Client: My target is excinuclease ABC subunit C from Candidatus Nealsonbacteria, possibly just one domain: MYYIYILRWKRNNQFYIGYTNDLTRRIKQHKRGGCSELIYYEAYQSEKIARQRERKLKYYGSAWRALKKRIIA

The starting antibody Fv is: VH: EVQLVESGGSVVQPGRALRLSCAASGITISDYDMYWVRQAPGKGLEWLGYIDDEGGDTYYADSVKGRFTISRDNSKNTLYLQMNSLRIEDTAVYYCAKGQDPAVSPFLNMDVWGQGTTVTVSS VL: QSVLTQPRSVSGSPGQSVTISCTGTSSDVGFGFGVSWYQQHPGKAPKFMIYDTSIRESGVPDRFSGSKSGNTASLIISGLQAEDEADYYCSSHLNNFVLVFGGGTQLTVL

Computed backbone of the complex, before any changes:
């Protein structure tokens, strides 16, 4: 499984978009410091599809704006 | 004690290729994003790109995209920079750097740097 | 040209304060990501000093501080010492995975 995840940086409410094939390990690393909060993730069986989604989100364009509108009240 | 040691810098002719290595000790690089940065003589720092801890994500500055490839071998605790089609303007000191612990910050910061290796491209 | 603009040089006397600026091309100098600062002595690798605008890296003296106002970030060095003579670079993301450095500022201690 291939994951795209979104962290909220607690200090300034900035969002970080990450990619991993081991979400449990990656979130455990971030949780150790308490500085970030996992707010969303997506899982894909296809690495190709996950990579396409990652790139669209990471450019902070229309895909990110649409997702942000859905998950941030 | 975390150390990063670059090697492989040399004098080469334009159009040639060169591979740099960055050997890490005191850390396990599979836990961290890794970076390459260069500095031309008398000039400022230029970020070249990054590779994530799993090696799946690589990103490159426009100046080297398509010519340079970042890779890592986590079993050897080593980062690589493959430089193809070298140009005179690629002459620089090349540094590798370690990303911050994800627990401290998720962002692109370079908290430990190597001493650098010098690449000179001249005819 | 970098999208982060720094003065080419600044100078100060021992014990004084100096400010090194880092100005972006938009209304937010860090493009929403904050600004980091690196110190580089001649012939040496850069040293990581400050991240997220104002957080000091472990081991950095508290006379180094950072702040931001609008499209300008500042590195402030109080109690200036001779060893602070170095080049200083700001950095920020251009987006989630691309980083840029400022052009660098040479600090001279007179």
């Amino acid at each position: 499984m291939y994951y795209i995840y979104i962290l909220r940086w607690k200090r300034n409410n900035q969002f970080y978009i990450g990619y991993t094939n081991d979400l449990t390990r990656r979130i455990k690393q971030h949780k150790r410091g308490g500085c970030s909060e996992l707010i969303y993730y997506e899982a894909y069986q296809s690495e190709k599809i996950a990579r396409q989604r990652e790139r669209k989100l990471k450019y902070y364009g229309s895909a990110w704006r649409a997702l942000k509108k859905r998950i941030i009240a | 004690e975390v150390q990063l040691v670059e090697s492989g810098g040399s004098v080469v002719q334009p159009g040639r290729a060169l591979r740099l290595s960055c050997a890490a000790s005191g850390i396990t690089i599979s836990d961290y994003d890794m970076y390459w940065v260069r500095q031309a003589p008398g000039k400022g720092l230029e970020w070249l790109g990054y590779i994530d801890d799993e090696g799946g994500d690589t990103y490159y500055a426009d100046s080297v995209k398509g010519r340079f490839t970042i890779s890592r071998d986590n079993s050897k605790n080593t980062l690589y920079l493959q430089m193809n089609s070298l140009r005179i303007e690629d002459t620089a000191v090349y540094y590798c750097a370690k990303g911050q612990d994800p627990a401290v910050s998720p962002f692109l910061n370079m908290d430990v740097w190597g001493q650098g290796t010098t690449v000179t491209v001249s005819s | 040209q970098s999208v982060l603009t720094q003065p080419r040089s600044v100078s100060g006397s021992p014990g004084q304060s100096v400010t090194i600026s880092c100005t972006g091309t938009s209304s937010d100098v860090g493009f929403g990501f904050g600004v980091s600062w690196y110190q580089q002595h001649p012939g040496k690798a850069p040293k990581f000093m400050i991240y997220d605008t104002s957080i000091r890296e472990s081991g950095v003296p508290d006379r180094f501080s950072g702040s931001k106002s609008g499209n300008t970030a500042s590195l402030i060095i109080s109690g200036l010492q001779a060893e602070d003579e170095a080049d200083y670079y700001c950095s920020s993301h251009l987006n989630n995975f691309v980083l840029v450095f400022g052009g660098g500022t040479q600090l001279t201690v007179l």

Where do they meet?

Consultant: Numbering is sequential along each chain, and HC and LC mark the binder's heavy and light chains. The HC CDR-H3 loop lies against target W9, Y16, Q29, H30 and R32. Acidic residues in CDR-H2 pair with target R26 and R51, while LC CDR-L2 meets target R11 and CDR-L3 covers target K58, Y59 and Y60. All structures and binding effects here are computed, not measured. Each candidate is compared with the baseline, the best design so far.

Client: Suppose we introduce LC N95S. What happens to predicted binding?

Consultant: It decreases. LC N95, in CDR-L3, only grazes target K58 and Y59. Serine is shorter and lacks the amide, but the candidate has no reliable pose to show whether that matters.

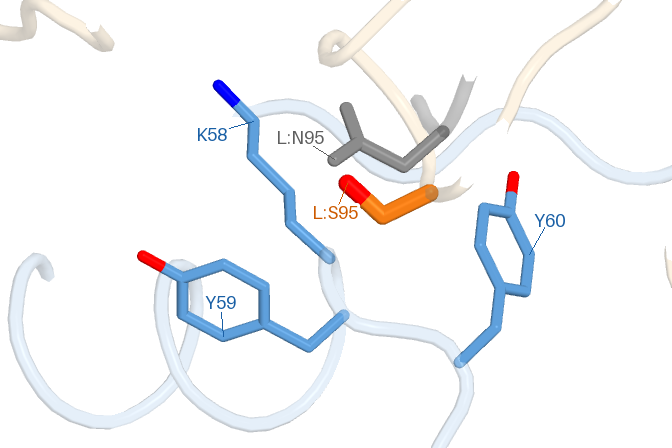
LC N95S near target K58, Y59 and Y60, with the old side chain gray, the new one orange and target residues blue. Throughout, dashed lines are the polar contacts of just the one model drawn; the text counts only contacts that most of the models share.

Client: Can a candidate with HC D31G, HC D53L and LC D52G out-bind the baseline?

Consultant: No, it is predicted to fall short. HC D31 merely brushes target Q29, but HC D53 forms a salt bridge with target R26, and LC D52 forms one with target R11 while hydrogen bonding to W9 and N12. Losing those carboxylates plausibly hurts, though the pose is uncertain and no single replacement can be blamed.

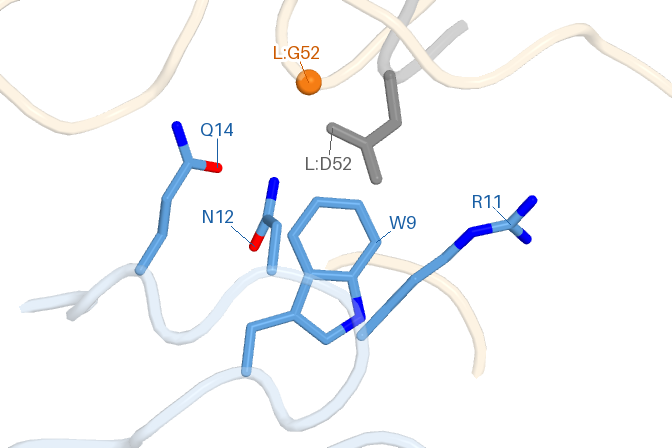
LC D52G near target W9, R11, N12 and Q14.

Client: With HC P102G, LC F33S and LC N96Y, is modelled binding stronger or weaker?

Consultant: Weaker. In the baseline, HC P102 rests on target Q29, LC F33 rests on target Y60, and LC N96 hydrogen bonds to the target I17 backbone. The replacements remove two rings and swap a small amide for a bulky aromatic. Any of these could matter, and no dependable pose emerges.

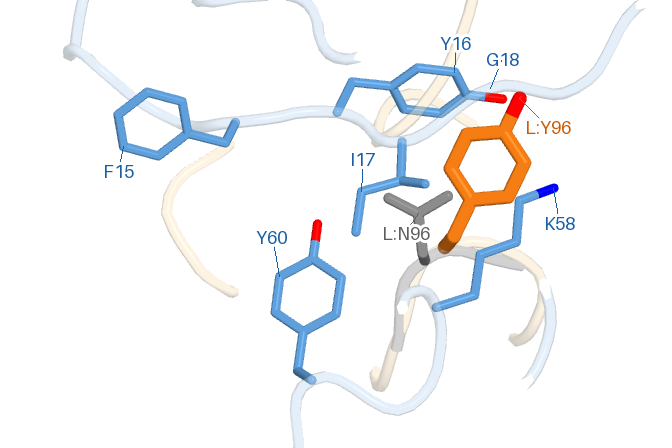
LC N96Y laid onto the baseline pose, near target F15, Y16, I17, K58 and Y60.

Client: Might HC E54W, LC F31I and LC I55Q together be expected to bind more poorly?

Consultant: Yes, poorer binding is expected. Tryptophan removes the carboxylate of HC E54, a hydrogen-bond partner of target T20. LC I55 gives up a nonpolar side chain against target R11, while LC F31 hardly reaches target Q14 to begin with. The new contacts are unresolved, so the cause is too.

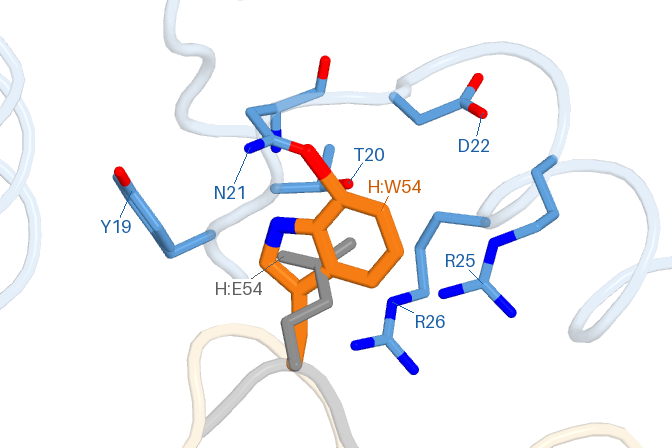
HC E54W near target Y19, T20, R25 and R26.

Client: Would HC D31Q, HC E54Y and HC P106F count as affinity maturation?

Consultant: No, they erode predicted affinity. Two acids disappear, including the partner of target T20, and a large phenylalanine replaces the proline lying against target W9 and Y16. Without a trustworthy pose, I cannot separate their effects.

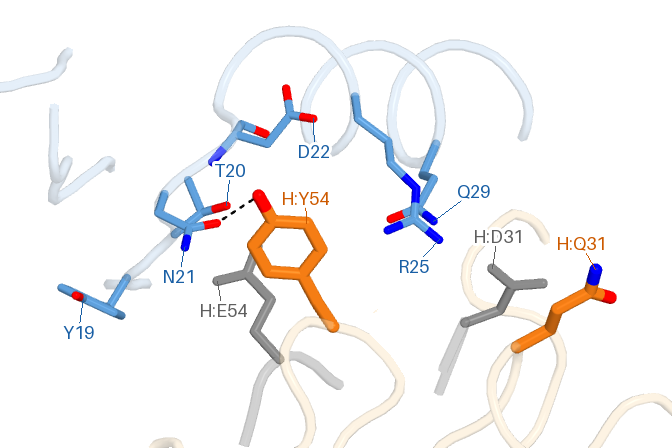
HC E54Y and HC D31Q near target Y19, T20, R25 and Q29.

Client: Relative to the baseline, is HC V104L a tighter or looser binder?

Consultant: Looser, by prediction. This CDR-H3 valine makes only glancing contact with target W9 and C35, and the leucine candidate cannot be placed with confidence. The contacts don't explain the loss.

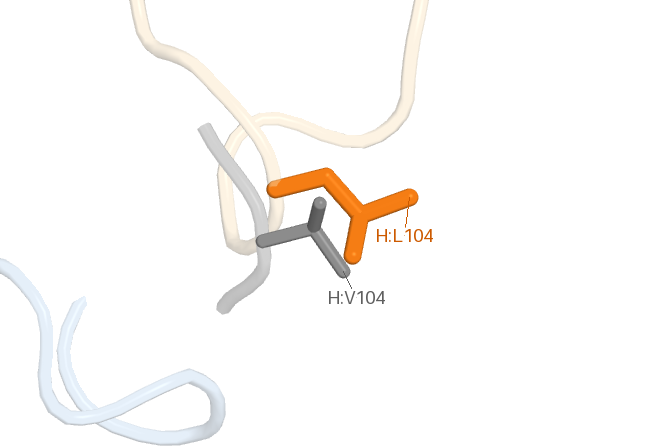
HC V104L, with no target residue close enough to be drawn.

Client: What does LC N95Q do to computed binding?

Consultant: It lowers it. Glutamine keeps the amide near target K58 and Y59 but adds a carbon. Since serine also loses, asparagine's particular length and shape may matter, though neither candidate has a reliable pose.

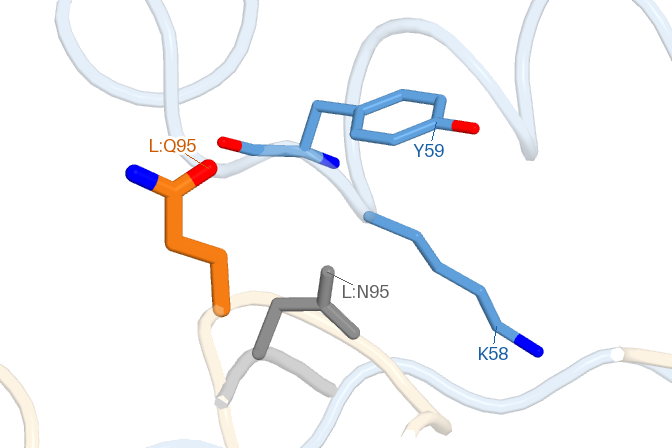
LC N95Q laid onto the baseline pose, near target K58 and Y59.

Client: Can HC P106L beat the baseline?

Consultant: No, its predicted binding falls short. Proline sits against target W9 and Y16 and also restricts the CDR-H3 backbone. Leucine is larger and more flexible, so I infer that the compact ring suits this spot, with no firm pose to confirm it.

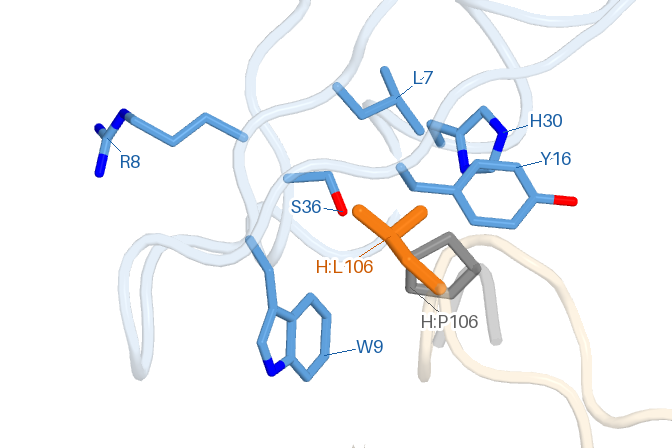
HC P106L laid onto the baseline pose, near target W9, Y16 and H30.

Client: Stronger or weaker for HC P102I, LC N96W and LC F97V together?

Consultant: Much stronger in the prediction, and this becomes the baseline. HC I102 lies against target Q29 and H30, without proline's backbone hydrogen bond to H30. LC W96 gives up the hydrogen bond to target I17 but spreads across F15, Y16, I17, K58 and W64. The smaller LC V97 keeps target Y59 and loses K58. Broader nonpolar contact may outweigh the lost bonds, but the credit belongs to the set.

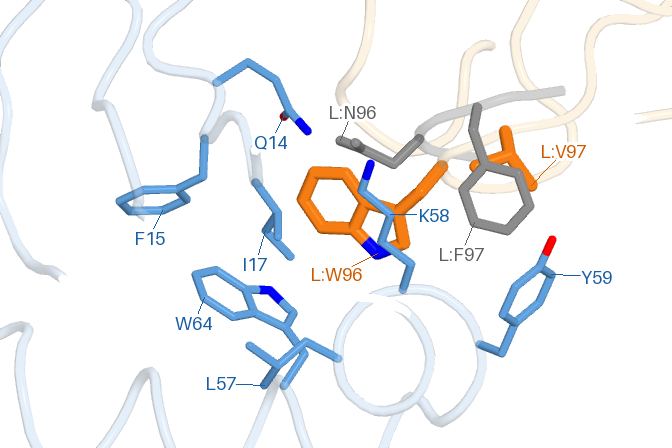
LC N96W and LC F97V near target F15, I17, K58, Y59 and W64.

Client: Should I expect poorer binding from HC I102L?

Consultant: Yes, far poorer binding is expected. Isoleucine's fit against target Q29 and H30 gives way to an uncertain pose. Leucine is the same size but branches farther from the backbone, which suggests that shape matters here beyond hydrophobicity.

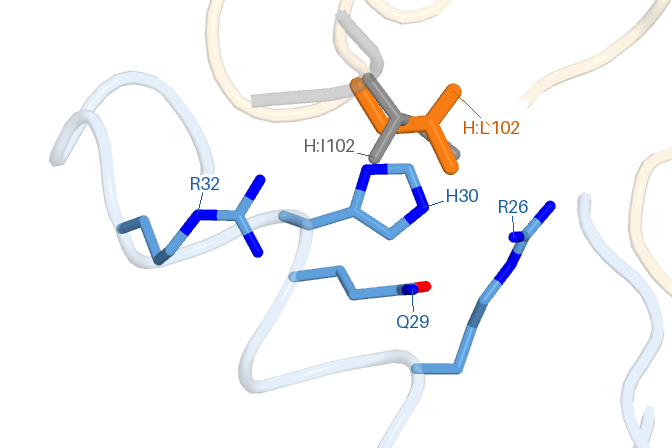
HC I102L near target R26, Q29, H30 and R32.

Client: Is LC Y51T an affinity-maturing change?

Consultant: No, modelled affinity drops. Neither side chain at this framework position contacts the target consistently. Contacts shift elsewhere: HC I102 trades target Q29 for Y16, HC F107 leaves target Y16, and HC E54 stops resting on target R26. The tyrosine may support the binding loops indirectly.

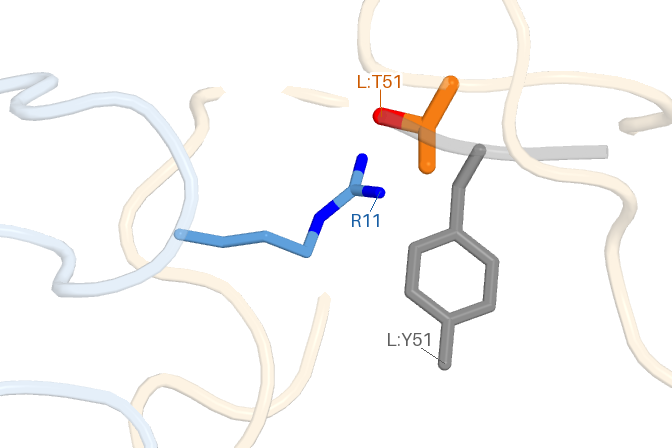
LC Y51T near target R11.

Client: Does LC W96Q make a tighter or looser binder?

Consultant: Much tighter, as computed, so it is the new baseline. Glutamine gives up target F15 and W64 but still lies against Y16, I17 and K58. It hydrogen bonds to target Y60 and the I17 backbone, and its own backbone pairs with that of K58. Elsewhere, the HC G55 backbone gains a bond to target R51. The site at LC 96 appears to reward a slender amide that can reach polar partners.

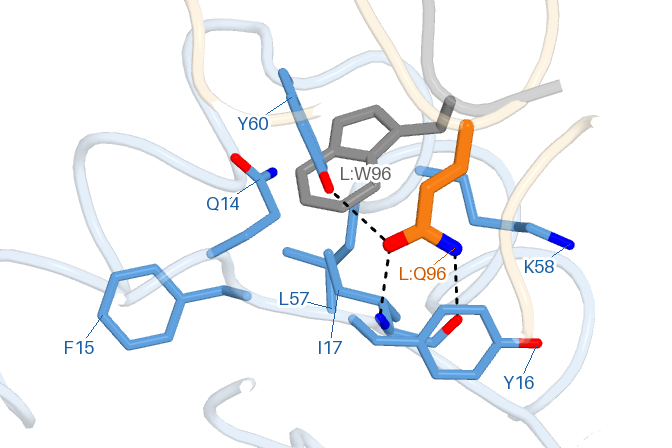
LC W96Q near target F15, Y16, I17, K58 and Y60.

Client: Suppose HC G55S goes in. What happens to predicted binding?

Consultant: It increases, and serine joins the baseline. This CDR-H2 position keeps its backbone hydrogen bond to target R51 and now touches target Y19. HC Y50 gains a bond to target K58 and HC F107 reaches target F15, although backbone bonds to target R55 and N12 disappear. Serine probably fills a small space that glycine leaves empty.

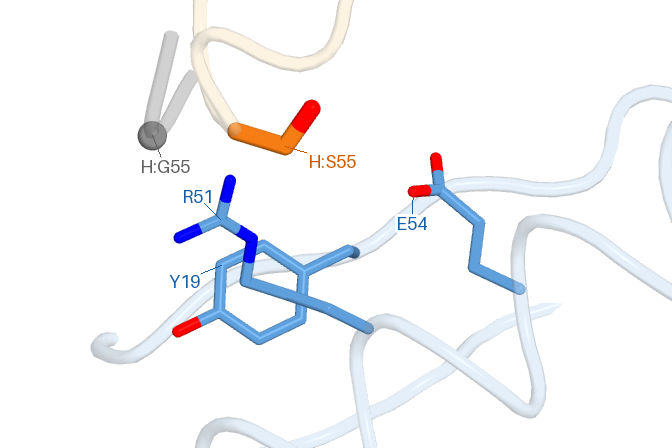
HC G55S near target Y19, R51 and E54.

Client: Can LC N95L out-bind that design?

Consultant: No, it is predicted to bind less well. In this baseline, LC N95 hydrogen bonds to the target Y59 backbone and rests against Y59 and Y60. Leucine, similar in size but nonpolar, keeps only the packing against Y59. Together with the serine and glutamine results, that suggests a need for an amide at just this reach.

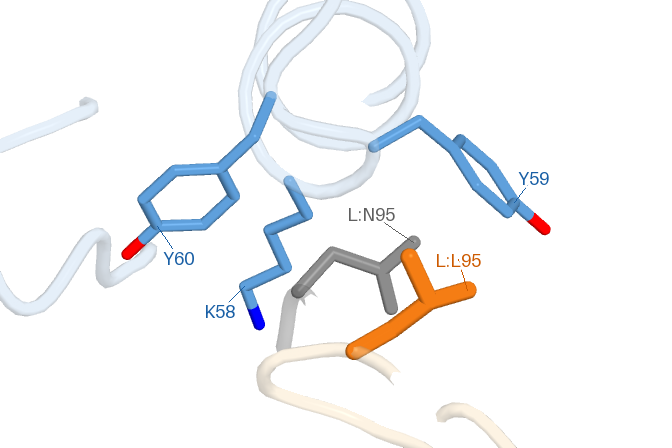
LC N95L near target K58, Y59 and Y60.

Client: Which word fits modelled binding for HC E54L, stronger or weaker?

Consultant: Weaker. Leucine still lies against target Y19, T20 and R26, but loses glutamate's hydrogen bond to T20 and its salt bridges with R25 and R26. Packing alone seems insufficient beside these arginines, consistent with the earlier candidates carrying aromatics here.

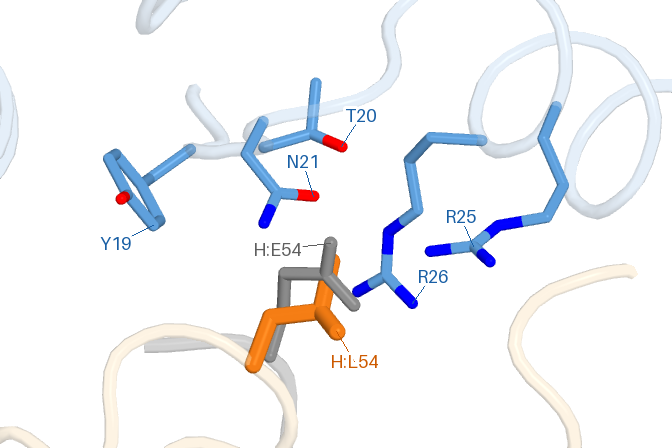
HC E54L near target Y19, T20, R25 and R26.

Client: Might HC S55Q be expected to bind more poorly?

Consultant: Yes, a large loss is expected. Glutamine still touches target Y19, but the backbone bond to target R51 goes. Target K58 also loses its hydrogen bond with HC Y50 and its salt bridge with HC D52. The longer side chain probably displaces CDR-H2.

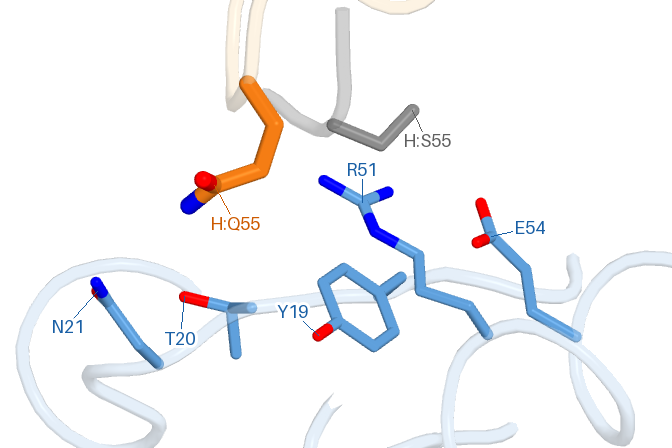
HC S55Q near target Y19, R51 and E54.

Client: Would LC Q96W mature affinity in this baseline?

Consultant: No, it sharply erodes predicted affinity. Tryptophan regains target F15 and W64 but forfeits the hydrogen bonds to I17, K58 and Y60. HC Y50 and HC D52 also let go of target K58. The preference for glutamine therefore holds with either glycine or serine at HC 55.

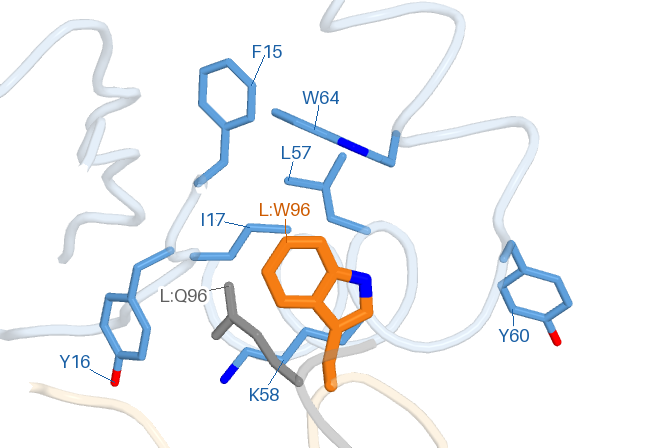
LC Q96W near target F15, I17, K58, Y60 and W64.

Client: Which design is best overall?

Consultant: The one carrying HC G55S, HC P102I, LC N96Q and LC F97V relative to the start. It has a confidently modelled interface and far better predicted binding: VH: EVQLVESGGSVVQPGRALRLSCAASGITISDYDMYWVRQAPGKGLEWLGYIDDESGDTYYADSVKGRFTISRDNSKNTLYLQMNSLRIEDTAVYYCAKGQDIAVSPFLNMDVWGQGTTVTVSS VL: QSVLTQPRSVSGSPGQSVTISCTGTSSDVGFGFGVSWYQQHPGKAPKFMIYDTSIRESGVPDRFSGSKSGNTASLIISGLQAEDEADYYCSSHLNQVVLVFGGGTQLTVL

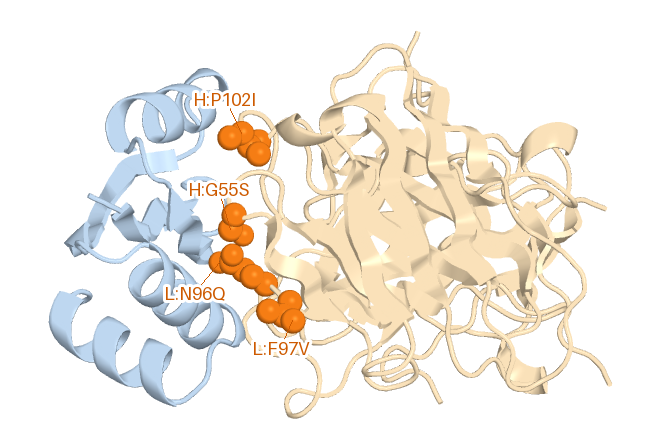
The final complex, with the target pale blue, the binder pale orange and side chains that differ from the start as orange spheres.

Client: So what does this target want from a binder?

Consultant: The predictions favor precisely placed amides in CDR-L3: glutamine at LC 96 for target I17, K58 and Y60, and asparagine at LC 95 for the target Y59 backbone. LC V97 sits beside them, though its contribution is never isolated.

They favor glutamate at HC 54 for target T20, R25 and R26, with a small serine at HC 55 beside target Y19. Other salt bridges join HC D52 to target K58, HC D53 to target R26, HC D57 to target R51 and LC D52 to target R11, although none is tested alone. In CDR-H3, they favor isoleucine at HC 102 against target Q29 and H30, and proline at HC 106, which shares target W9 and Y16 with HC F107.

They disfavor removing the acid at HC 54, a long side chain at HC 55, and tryptophan in place of glutamine at LC 96. They also disfavor leucine at HC 102, 104 or 106, and threonine for the framework tyrosine at LC 51.